The binder, an antibody Fv, covers a lysine-rich surface of copper resistance protein C from Alteromonadales, formed by β-strands and nearby loops. All structures shown and all effects on binding are computational estimates, not measurements.

Target sequence: MKTLIKFLTVISIAFSSAAFAHVHLEKSVPADNAMLMKAPEKLALAFSKEVRVVKITLKNKNGEKIKFGFKPTKEASTEFTWKLPKLTPANYVVDVTFLGKDGHKMKKSFGFMVH

Starting design: VH: QVQLVQSGAEVKKPGSSVKVSCKASGGTFSSYAIGWVRQAPGQGLEWVGSVLPASGTANYARKFQGRVTITADKSSNIAYMELTSLRFEDTAVYYCARISVIDVGDIYVIDNGEIKVWGQGTTVTVSS VL: QSALTQPPSASGSPGQSVTISCTGTYNDVGDLDDVSWYQQHAGKVPKLMIFEDDERPSGVPDRFSGSKSGNTASLTVSGLQAEDEADYYCSSYNDKLRALVFGGGTKLTVL

Here is the predicted structure of the unmutated complex.
């Protein structure tokens, strides 16, 4: 009997599900859960694949929205930067909405504190 | 103040089709998606699908895929939902709905799907 | 295929508080996205009461409040009044399905 390669059926395994499924936020500045002694001057995001960032909401813990000149991006990129206004000492939450290449909408939140 | 005004009640036989209209008055379809939600007697709310009038792009709940077509006519501000191969369980009130979108310059994207404005509902009865 | 579970009924006496839950299932791994709540009186069109988990539209009394923790959203009605007797639905937009999902509804009775 030829025990030829039962492993051929195994080859297609987890391979496609891991590579296919996910665009995610890899880094932020400020970093998630950062505790900053000085107000950050910028908001920067880096993604695992090219995306379009279509909405960002920056709030303090009281729900007050902070405007910073955000406009939805028309061109895809893996990296984005915006200037921030002077932030007062508080806890902040950033909510990001972004589109993958296929138009699939994704959301991510992170927070930081300014002392 | 935008209002959504729907076409009148329909009585249909099994196997036939129905086309419900939804007209926006006091505004235009730009900057919104038009969704369709149904409610069978004594039952909950059920999503049927939506259209983005600016692009004509439509998405349908899996349950209705292949039986429903949702369209919009920007020039008249009328959206349509057509459901084919009607069954007794399609008996319901059908609501159109205005859904907020994110304007990204060249396209519109449904954000959270909250429904701020509802049509008055159209009763569709499937009876032999 | 509803991904959102609500208790079928809830009740309270006038002046008390009632909380209605809305729990996402594990069909697709992930946290429940922004939740909306609708009130529907018998024979009437639904009305948006809460959106983005905890925001109230203009004209909705502040005795209606929303919250979310993990995969469970909650609608709390405080200072319960007779006119609060209605059906309540949660909803969330599922980006993977490109579809709005509703909970099964909760009939709130005011005793």
């Amino acid at each position: 009997m030829k025990t030829l390669i039962k492993f051929l059926t195994v080859i297609s395994i987890a391979f496609s599900s891991a590579a296919f499924a996910h665009v995610h936020l890899e880094k932020s500045v400020p970093a998630d859960n950062a505790m900053l002694m000085k107000a950050p001057e910028k908001l920067a995001l880096a993604f695992s694949k090219e995306v379009r960032v279509v909405k960002i909401t920056l709030k303090n813990k009281n729900g007050e929205k902070i405007k910073f000149g955000f406009k939805p991006t028309k061109e895809a990129s893996t990296e984005f930067t915006w200037k921030l206004p002077k932030l007062t000492p508080a806890n902040y939450v950033v909510d990001v909405t972004f589109l993958g290449k296929d138009g699939h909408k994704m959301k991510k939140s992170f927070g930081f504190m300014v002392h | 103040q935008v209002q959504l005004v729907q076409s009148g009640a329909e009585v249909k036989k099994p196997g036939s089709s129905v086309k419900v209209s939804c007209k926006a008055s006091g505004g235009t379809f730009s900057s919104y998606a038009i969704g369709w939600v149904r409610q069978a007697p004594g039952q909950g709310l059920e999503w049927v699908g939506s259209v983005l009038p600016a692009s004509g792009t439509a998405n349908y709940a899996r349950k209705f895929q292949g039986r429903v077509t949702i369209t919009a006519d920007k020039s008249s501000n009328i959206a349509y939902m057509e459901l084919t191969s009607l069954r007794f369980e399609d008996t319901a009130v059908y609501y159109c709905a205005r859904i907020s979108v994110i304007d990204v310059g060249d396209i519109y994207v449904i954000d959270n799907g909250e429904i701020k404005v509802w049509g008055q509902g159209t009763t569709v009865t499937v009876s032999s | 295929q509803s991904a959102l579970t609500q208790p079928p009924s809830a009740s309270g006496s006038p002046g008390q508080s009632v909380t209605i839950s809305c729990t996402g299932t594990y069909n697709d791994v992930g946290d429940l996205d922004d939740v909306s709540w609708y009130q529907q009186h018998a024979g009437k069109v639904p009305k948006l009461m809460i959106f983005e988990d905890d925001e109230r539209p203009s004209g909705v009394p502040d005795r209606f409040s929303g919250s979310k923790s993990g995969n469970t959203a909650s609608l709390t009605v405080s200072g319960l009044q007779a006119e609060d007797e209605a059906d309540y639905y949660c909803s969330s937009y599922n980006d993977k399905l490109r579809a709005l999902v509703f909970g099964g509804g909760t009939k709130l009775t005011v005793l």

Numbering is sequential along each chain. Binder residues are marked VH or VL, and unmarked residues belong to the target. Initially, CDR-H3 lies against Val54, Pro72 and Leu99, while acidic residues from both chains pair with Arg52 and several lysines. Each trial is compared with the baseline, the best design up to that point.

## Trial 1: VL Y93W

The sequence containing VL Y93W is predicted to bind about as tightly as the baseline. Tyrosine and tryptophan both only graze Lys105 from CDR-L3, so the larger ring appears to add little. VH Asp111 gains a salt bridge to Lys105, but the change is not kept.

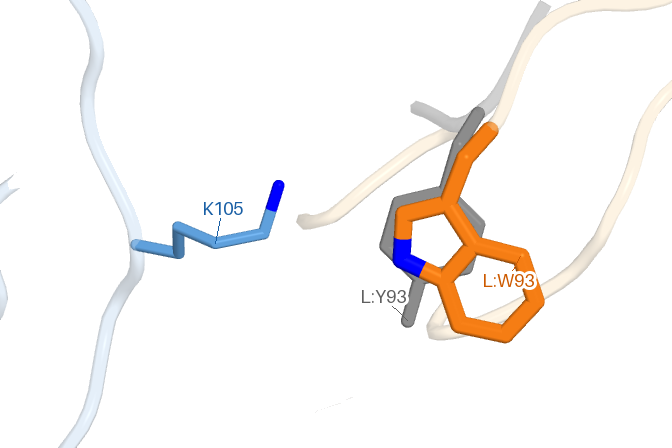
VL Y93W beside Lys105, with the old side chain gray, the new one orange and target residues blue. Dashes in these pictures mark polar contacts in a single prediction; the discussion ignores those that don't recur across predictions.

## Trial 2: VH I102V

With VH I102V, the complex is expected to form more readily. In CDR-H3, isoleucine rests against Val54 and Lys55, whereas valine meets Val54 and Pro72. VH Val104 and VH Ile107 now reach Arg52, and VH Ile110 forms a backbone hydrogen bond to Lys105, although VH Asp111 and VH Asn112 release Lys107. The shorter side chain may let the loop settle better. This variant becomes the baseline.

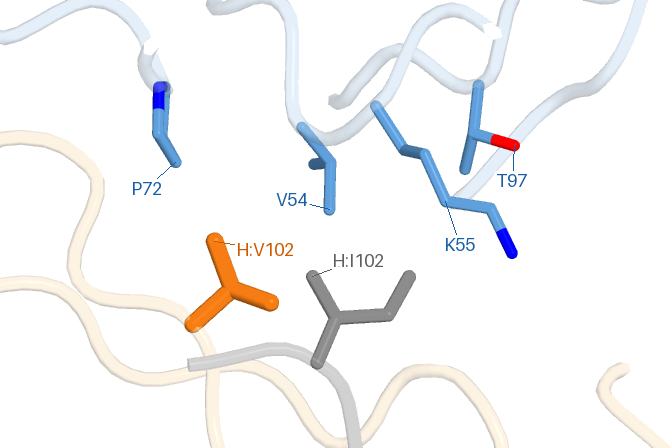
VH I102V with Val54, Lys55, Pro72 and Thr97.

## Trial 3: VH G105N

The predicted outcome of VH G105N is a large loss of binding. This CDR-H3 glycine brushes Arg52, Thr73 and Lys74; with asparagine, the binder cannot be placed reliably. The loop may lack room for a side chain or need glycine's backbone freedom. The baseline stands.

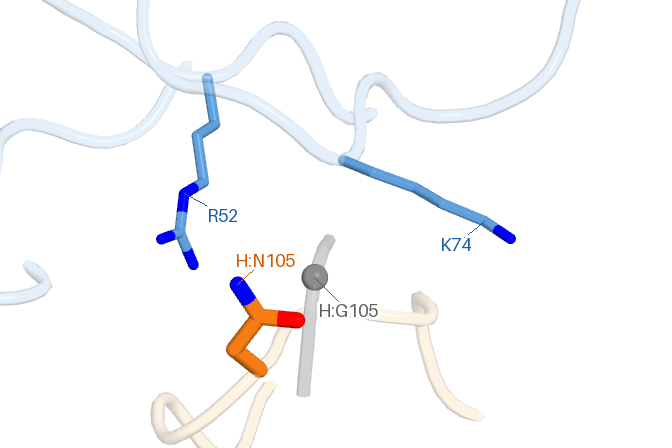
VH G105N with Arg52 and Lys74.

## Trial 4: VH N112F, VL D95L, VL A99S

Given VH N112F, VL D95L and VL A99S, the variant is expected to fall far short of the baseline. No dependable binding arrangement emerges. In the baseline, VH Asn112 hydrogen-bonds to Lys55, VL Asp95 pairs with Lys105 and Lys107, and VL Ala99 makes no stable contact. Losing the aspartate's charge is a plausible cause, but the effects are inseparable and all three changes are dropped.

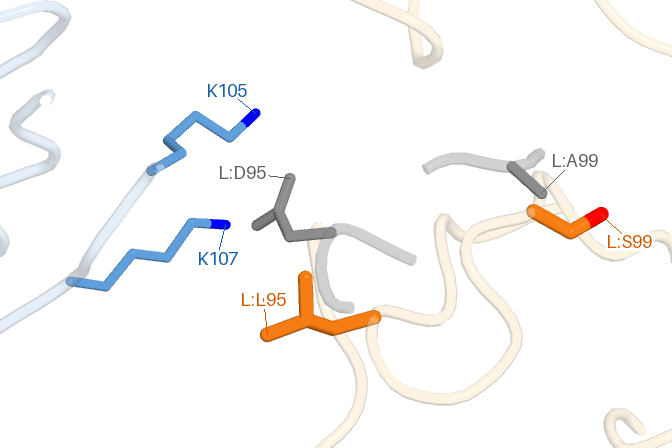
VL D95L and VL A99S laid onto the baseline pose, with Lys105 and Lys107.

## Trial 5: VL D31G

The sequence containing VL D31G is predicted to bind more tightly and becomes the baseline. Neither residue at this CDR-L1 position touches the target consistently, so the contacts do not explain the gain.

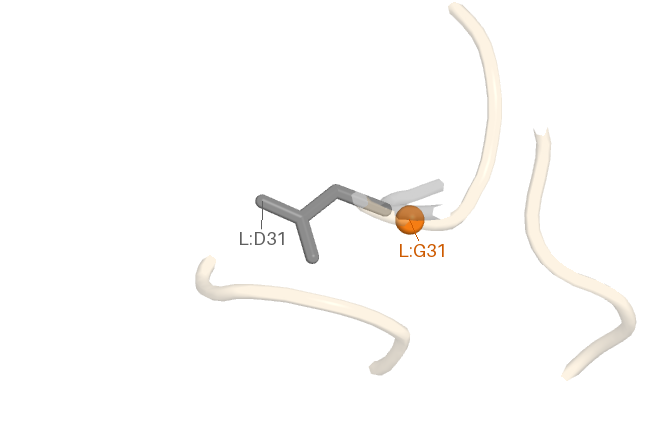
VL D31G, with no target residue near enough to draw.

## Trial 6: VH V102F, VL Y93E

With VH V102F and VL Y93E, the complex is expected to form much less readily. The phenylalanine meets Val54 and Lys55 instead of Val54 and Pro72, and the glutamate pairs with Lys105, which tyrosine only skimmed. The binder shifts, gaining further salt bridges while VH Val104 leaves Val54 and VH Ile107 leaves Arg52. The added charge pairs seem not to compensate for disturbed packing, though neither change is isolated. Neither is kept.

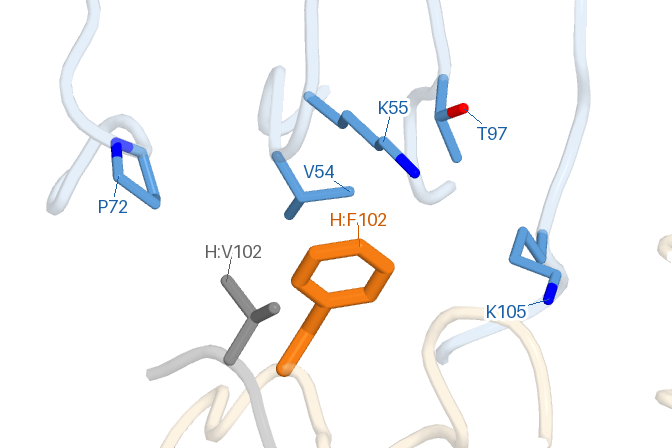
VH V102F with Val54, Lys55, Pro72, Thr97 and Lys105.

## Trial 7: VH D106G

The computed outcome of VH D106G is no real change in binding. This CDR-H3 aspartate pairs with Arg52 in the starting design but has no lasting contact in the baseline, and glycine has none either. The side chain appears dispensable, and the baseline stays.

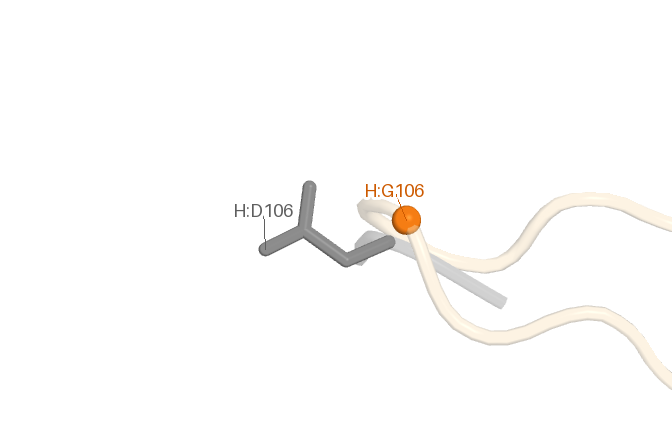
VH D106G, with no target residue within drawing range.

## Trial 8: VH G105A, VH I110V, VL E52L

Given VH G105A, VH I110V and VL E52L, predicted binding falls well below the baseline. The binder's position becomes uncertain. Alanine adds a methyl group near Arg52, valine replaces a residue whose backbone bonds to Lys105, and leucine removes the charge that pairs with Lys65 from CDR-L2. Any of these could contribute, and none is carried forward.

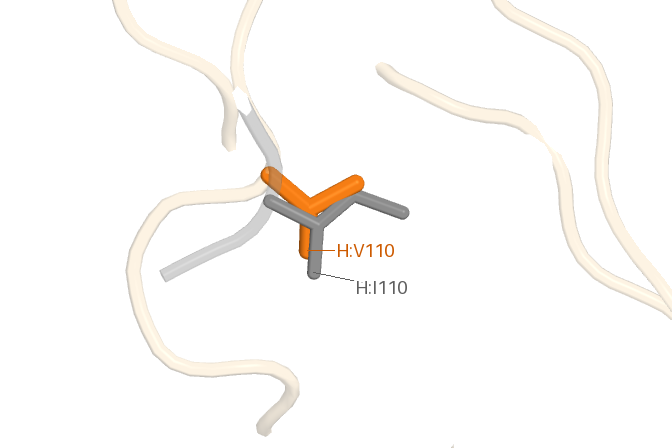
VH I110V laid onto the baseline pose, with no target residue close enough to show.

## Trial 9: VH V104I, VH G105D, VL E55D

The sequence containing VH V104I, VH G105D and VL E55D is predicted to bind far more loosely. No credible complex is obtained. The changes enlarge a valine fitted against Arg52 and Val54, replace the adjacent glycine, and shorten a glutamate paired with Lys65. Losing the glycine is a likely contributor, given trial 3, but is not isolated. The baseline holds.

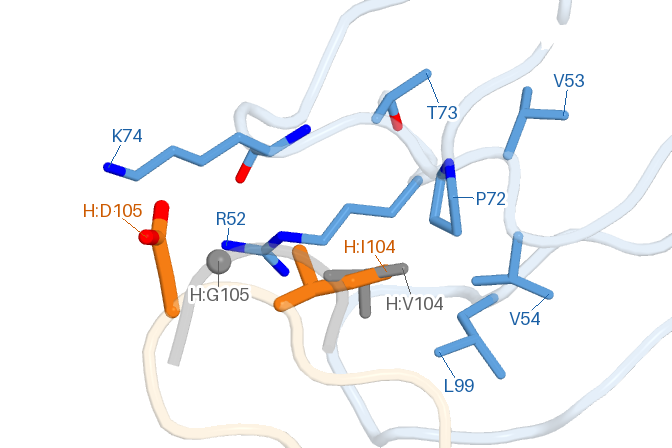
VH V104I and VH G105D with Arg52, Val54, Pro72, Thr73 and Lys74.

## Trial 10: VH D106G, VH N112G

With VH D106G and VH N112G, the complex is expected to form more readily. Neither glycine holds a target contact, and the asparagine's hydrogen bond to Lys55 disappears. VH Asp111 shifts its packing from Lys55 to Val54 and loses its backbone bond to Lys105, while VL Glu52 trades its Lys65 salt bridge for a backbone hydrogen bond. Since VH D106G alone is neutral, the gain appears to require VH N112G, perhaps by letting CDR-H3 relax. Both enter the baseline.

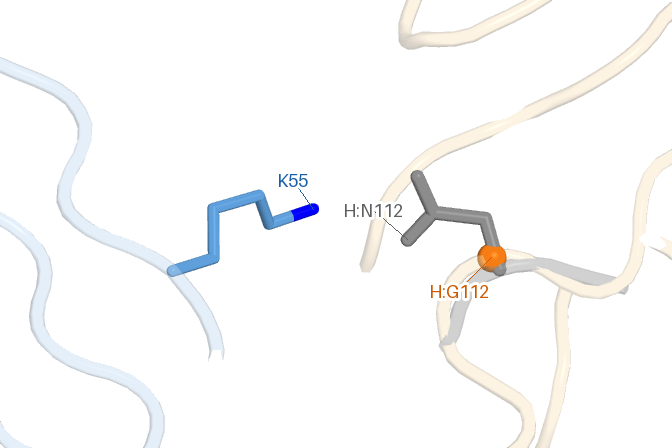
VH N112G beside Lys55.

## Trial 11: VH T57K

The predicted outcome of VH T57K is essentially unchanged binding. Neither threonine nor lysine engages the target from this CDR-H2 site, which probably explains why positive charge is tolerated. The change is not adopted.

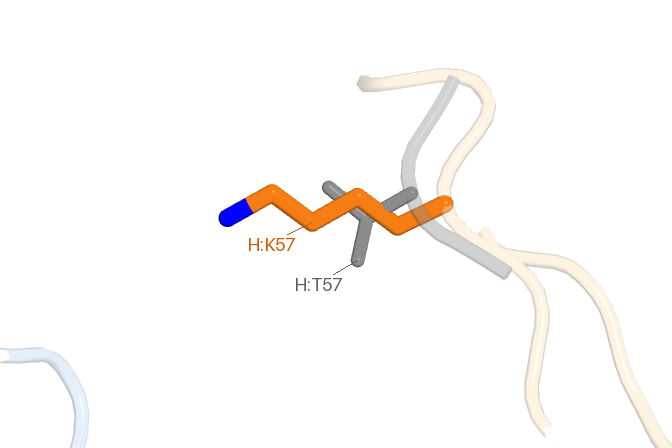
VH T57K, with no target residue near enough to appear.

## Trial 12: VH T57K, VH I110F, VL Y93W

Given VH T57K, VH I110F and VL Y93W, the variant is expected to surpass the baseline, and all three are kept. The lysine remains out of contact, the phenylalanine preserves the backbone bond to Lys105, and the tryptophan only grazes that lysine. VH Val109 gains Val54, VH Asp111 packs against Lys55 again, and VL Gly31 forms a backbone bond to Lys107, while some Lys105 contacts lapse. The other two changes are neutral singly, which suggests a role for VH I110F, but it is never tested alone.

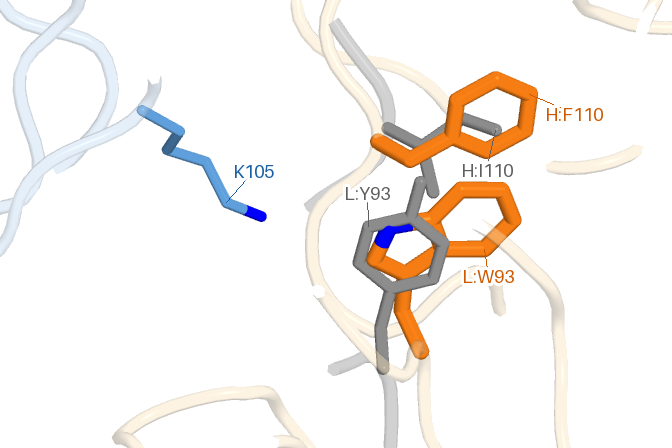
VH I110F and VL Y93W with Lys105.

## Trial 13: VL D95G

The sequence containing VL D95G is predicted to bind much more loosely and is discarded. The CDR-L3 aspartate forms salt bridges with Lys105 and Lys107, whereas glycine makes no persistent contact. This single change suggests that the charge pairing anchors the loop.

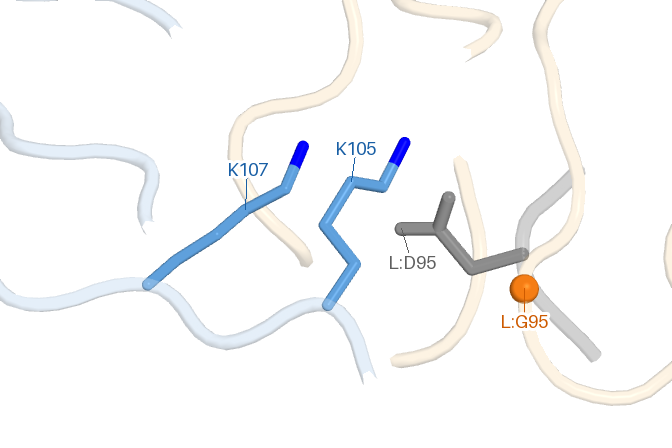
VL D95G with Lys105 and Lys107.

## Trial 14: VH G105R

With VH G105R, the complex is expected to form far less readily. Glycine's light contact with Arg52, Thr73 and Lys74 gives way to an unresolved binding mode. Charge repulsion may contribute, but neutral asparagine and the variants containing alanine or aspartate also fare poorly, pointing to space or backbone shape. Glycine stays.

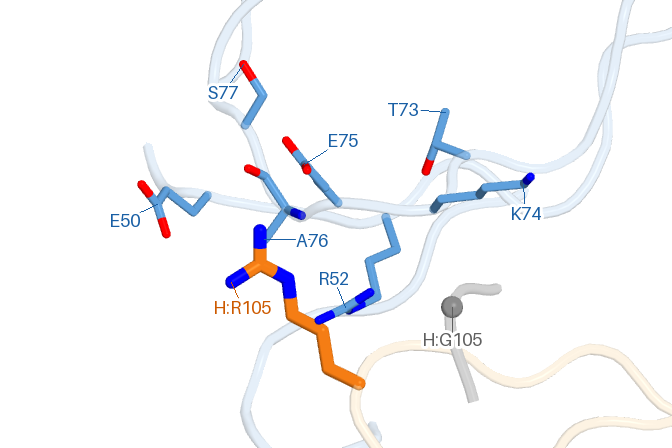
VH G105R laid onto the baseline pose, with Glu50, Arg52, Thr73 and Lys74.

## Trial 15: VH V104T, VL G31L, VL D33S

The computed outcome of VH V104T, VL G31L and VL D33S is a large loss of binding. Threonine retains Arg52 and hydrogen-bonds to the Thr73 backbone, but gives up valine's packing against Val54 and Pro72. Leucine loses glycine's backbone bond to Lys107, and serine replaces salt bridges to Lys105 and Lys107 with a faint Lys107 contact. VL Leu32 also releases Lys55. Nonpolar and charged contacts disappear together, so the cost cannot be apportioned. The baseline remains.

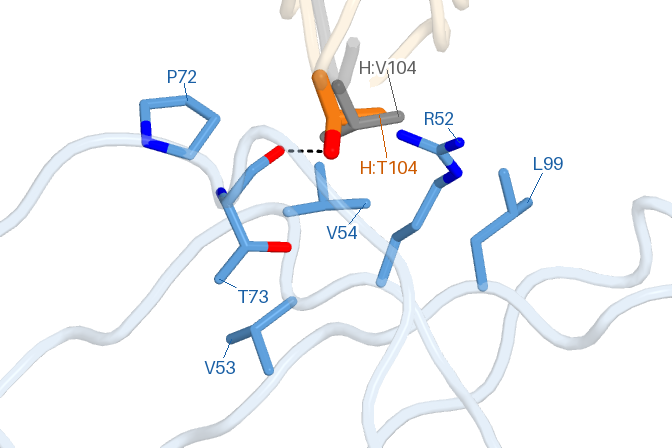
VH V104T with Arg52, Val54, Pro72, Thr73 and Leu99.

## Trial 16: VL D95Q

Given VL D95Q, the variant is expected to fall far short of the baseline and is set aside. Glutamine can hydrogen-bond but lacks the charge that pairs with Lys105 and Lys107, and the binder has no well-defined placement. With the glycine and leucine variants, this suggests a need for negative charge.

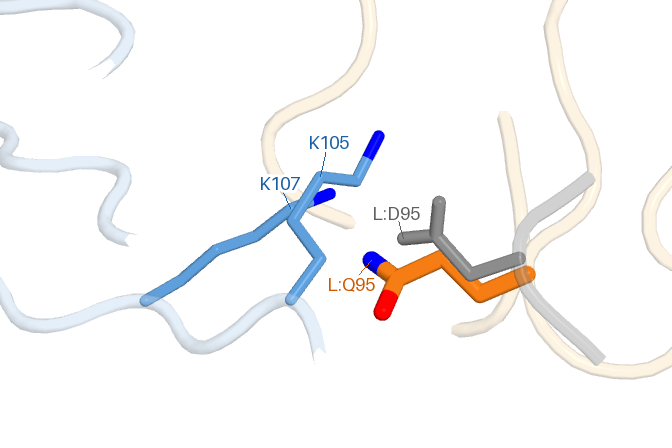
VL D95Q laid onto the baseline pose, with Lys105 and Lys107.

## Final design and target preferences

The best design comes from trial 12 and carries VH T57K, I102V, D106G, I110F and N112G with VL D31G and Y93W. Its interface is modelled with confidence, and its predicted binding is far better than the starting design's.

Final design: VH: QVQLVQSGAEVKKPGSSVKVSCKASGGTFSSYAIGWVRQAPGQGLEWVGSVLPASGKANYARKFQGRVTITADKSSNIAYMELTSLRFEDTAVYYCARISVVDVGGIYVFDGGEIKVWGQGTTVTVSS VL: QSALTQPPSASGSPGQSVTISCTGTYNDVGGLDDVSWYQQHAGKVPKLMIFEDDERPSGVPDRFSGSKSGNTASLTVSGLQAEDEADYYCSSWNDKLRALVFGGGTKLTVL

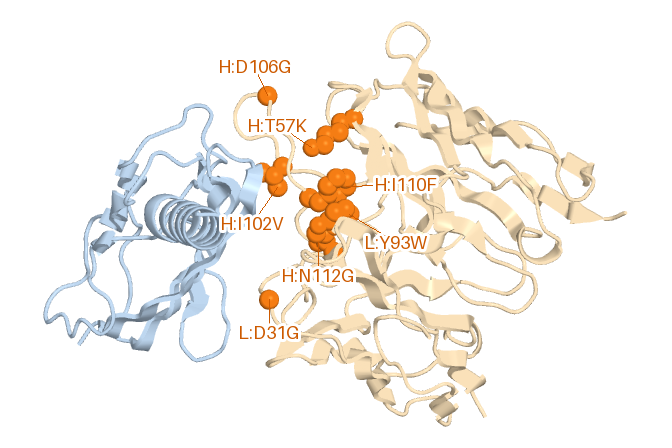
The final complex, with the target pale blue, the binder pale orange and side chains that differ from the start as orange spheres.

The predictions favor aliphatic CDR-H3 side chains over Val54, Pro72, Leu99 and the stem of Arg52, supplied by VH Val102, Val104, Ile107 and Val109. They also favor acidic partners for the lysines: VL Asp95 and VL Asp33 for Lys105 and Lys107, VH Asp111 and VL Asp34 for Lys55, and VL Asp54 and VL Glu55 for Lys65. Of these, VL Asp95 has the most direct support. Backbone hydrogen bonds from VH Val104, VH Phe110, VL Gly31 and VL Leu32 supplement these contacts, and glycine is preferred at VH 105, VH 112 and VL 31.

The predictions argue against a side chain at VH 105, a neutral residue at VL 95 and, less firmly, bulk at VH 102, polarity at VH 104, or extra salt bridges gained at the expense of CDR-H3 packing.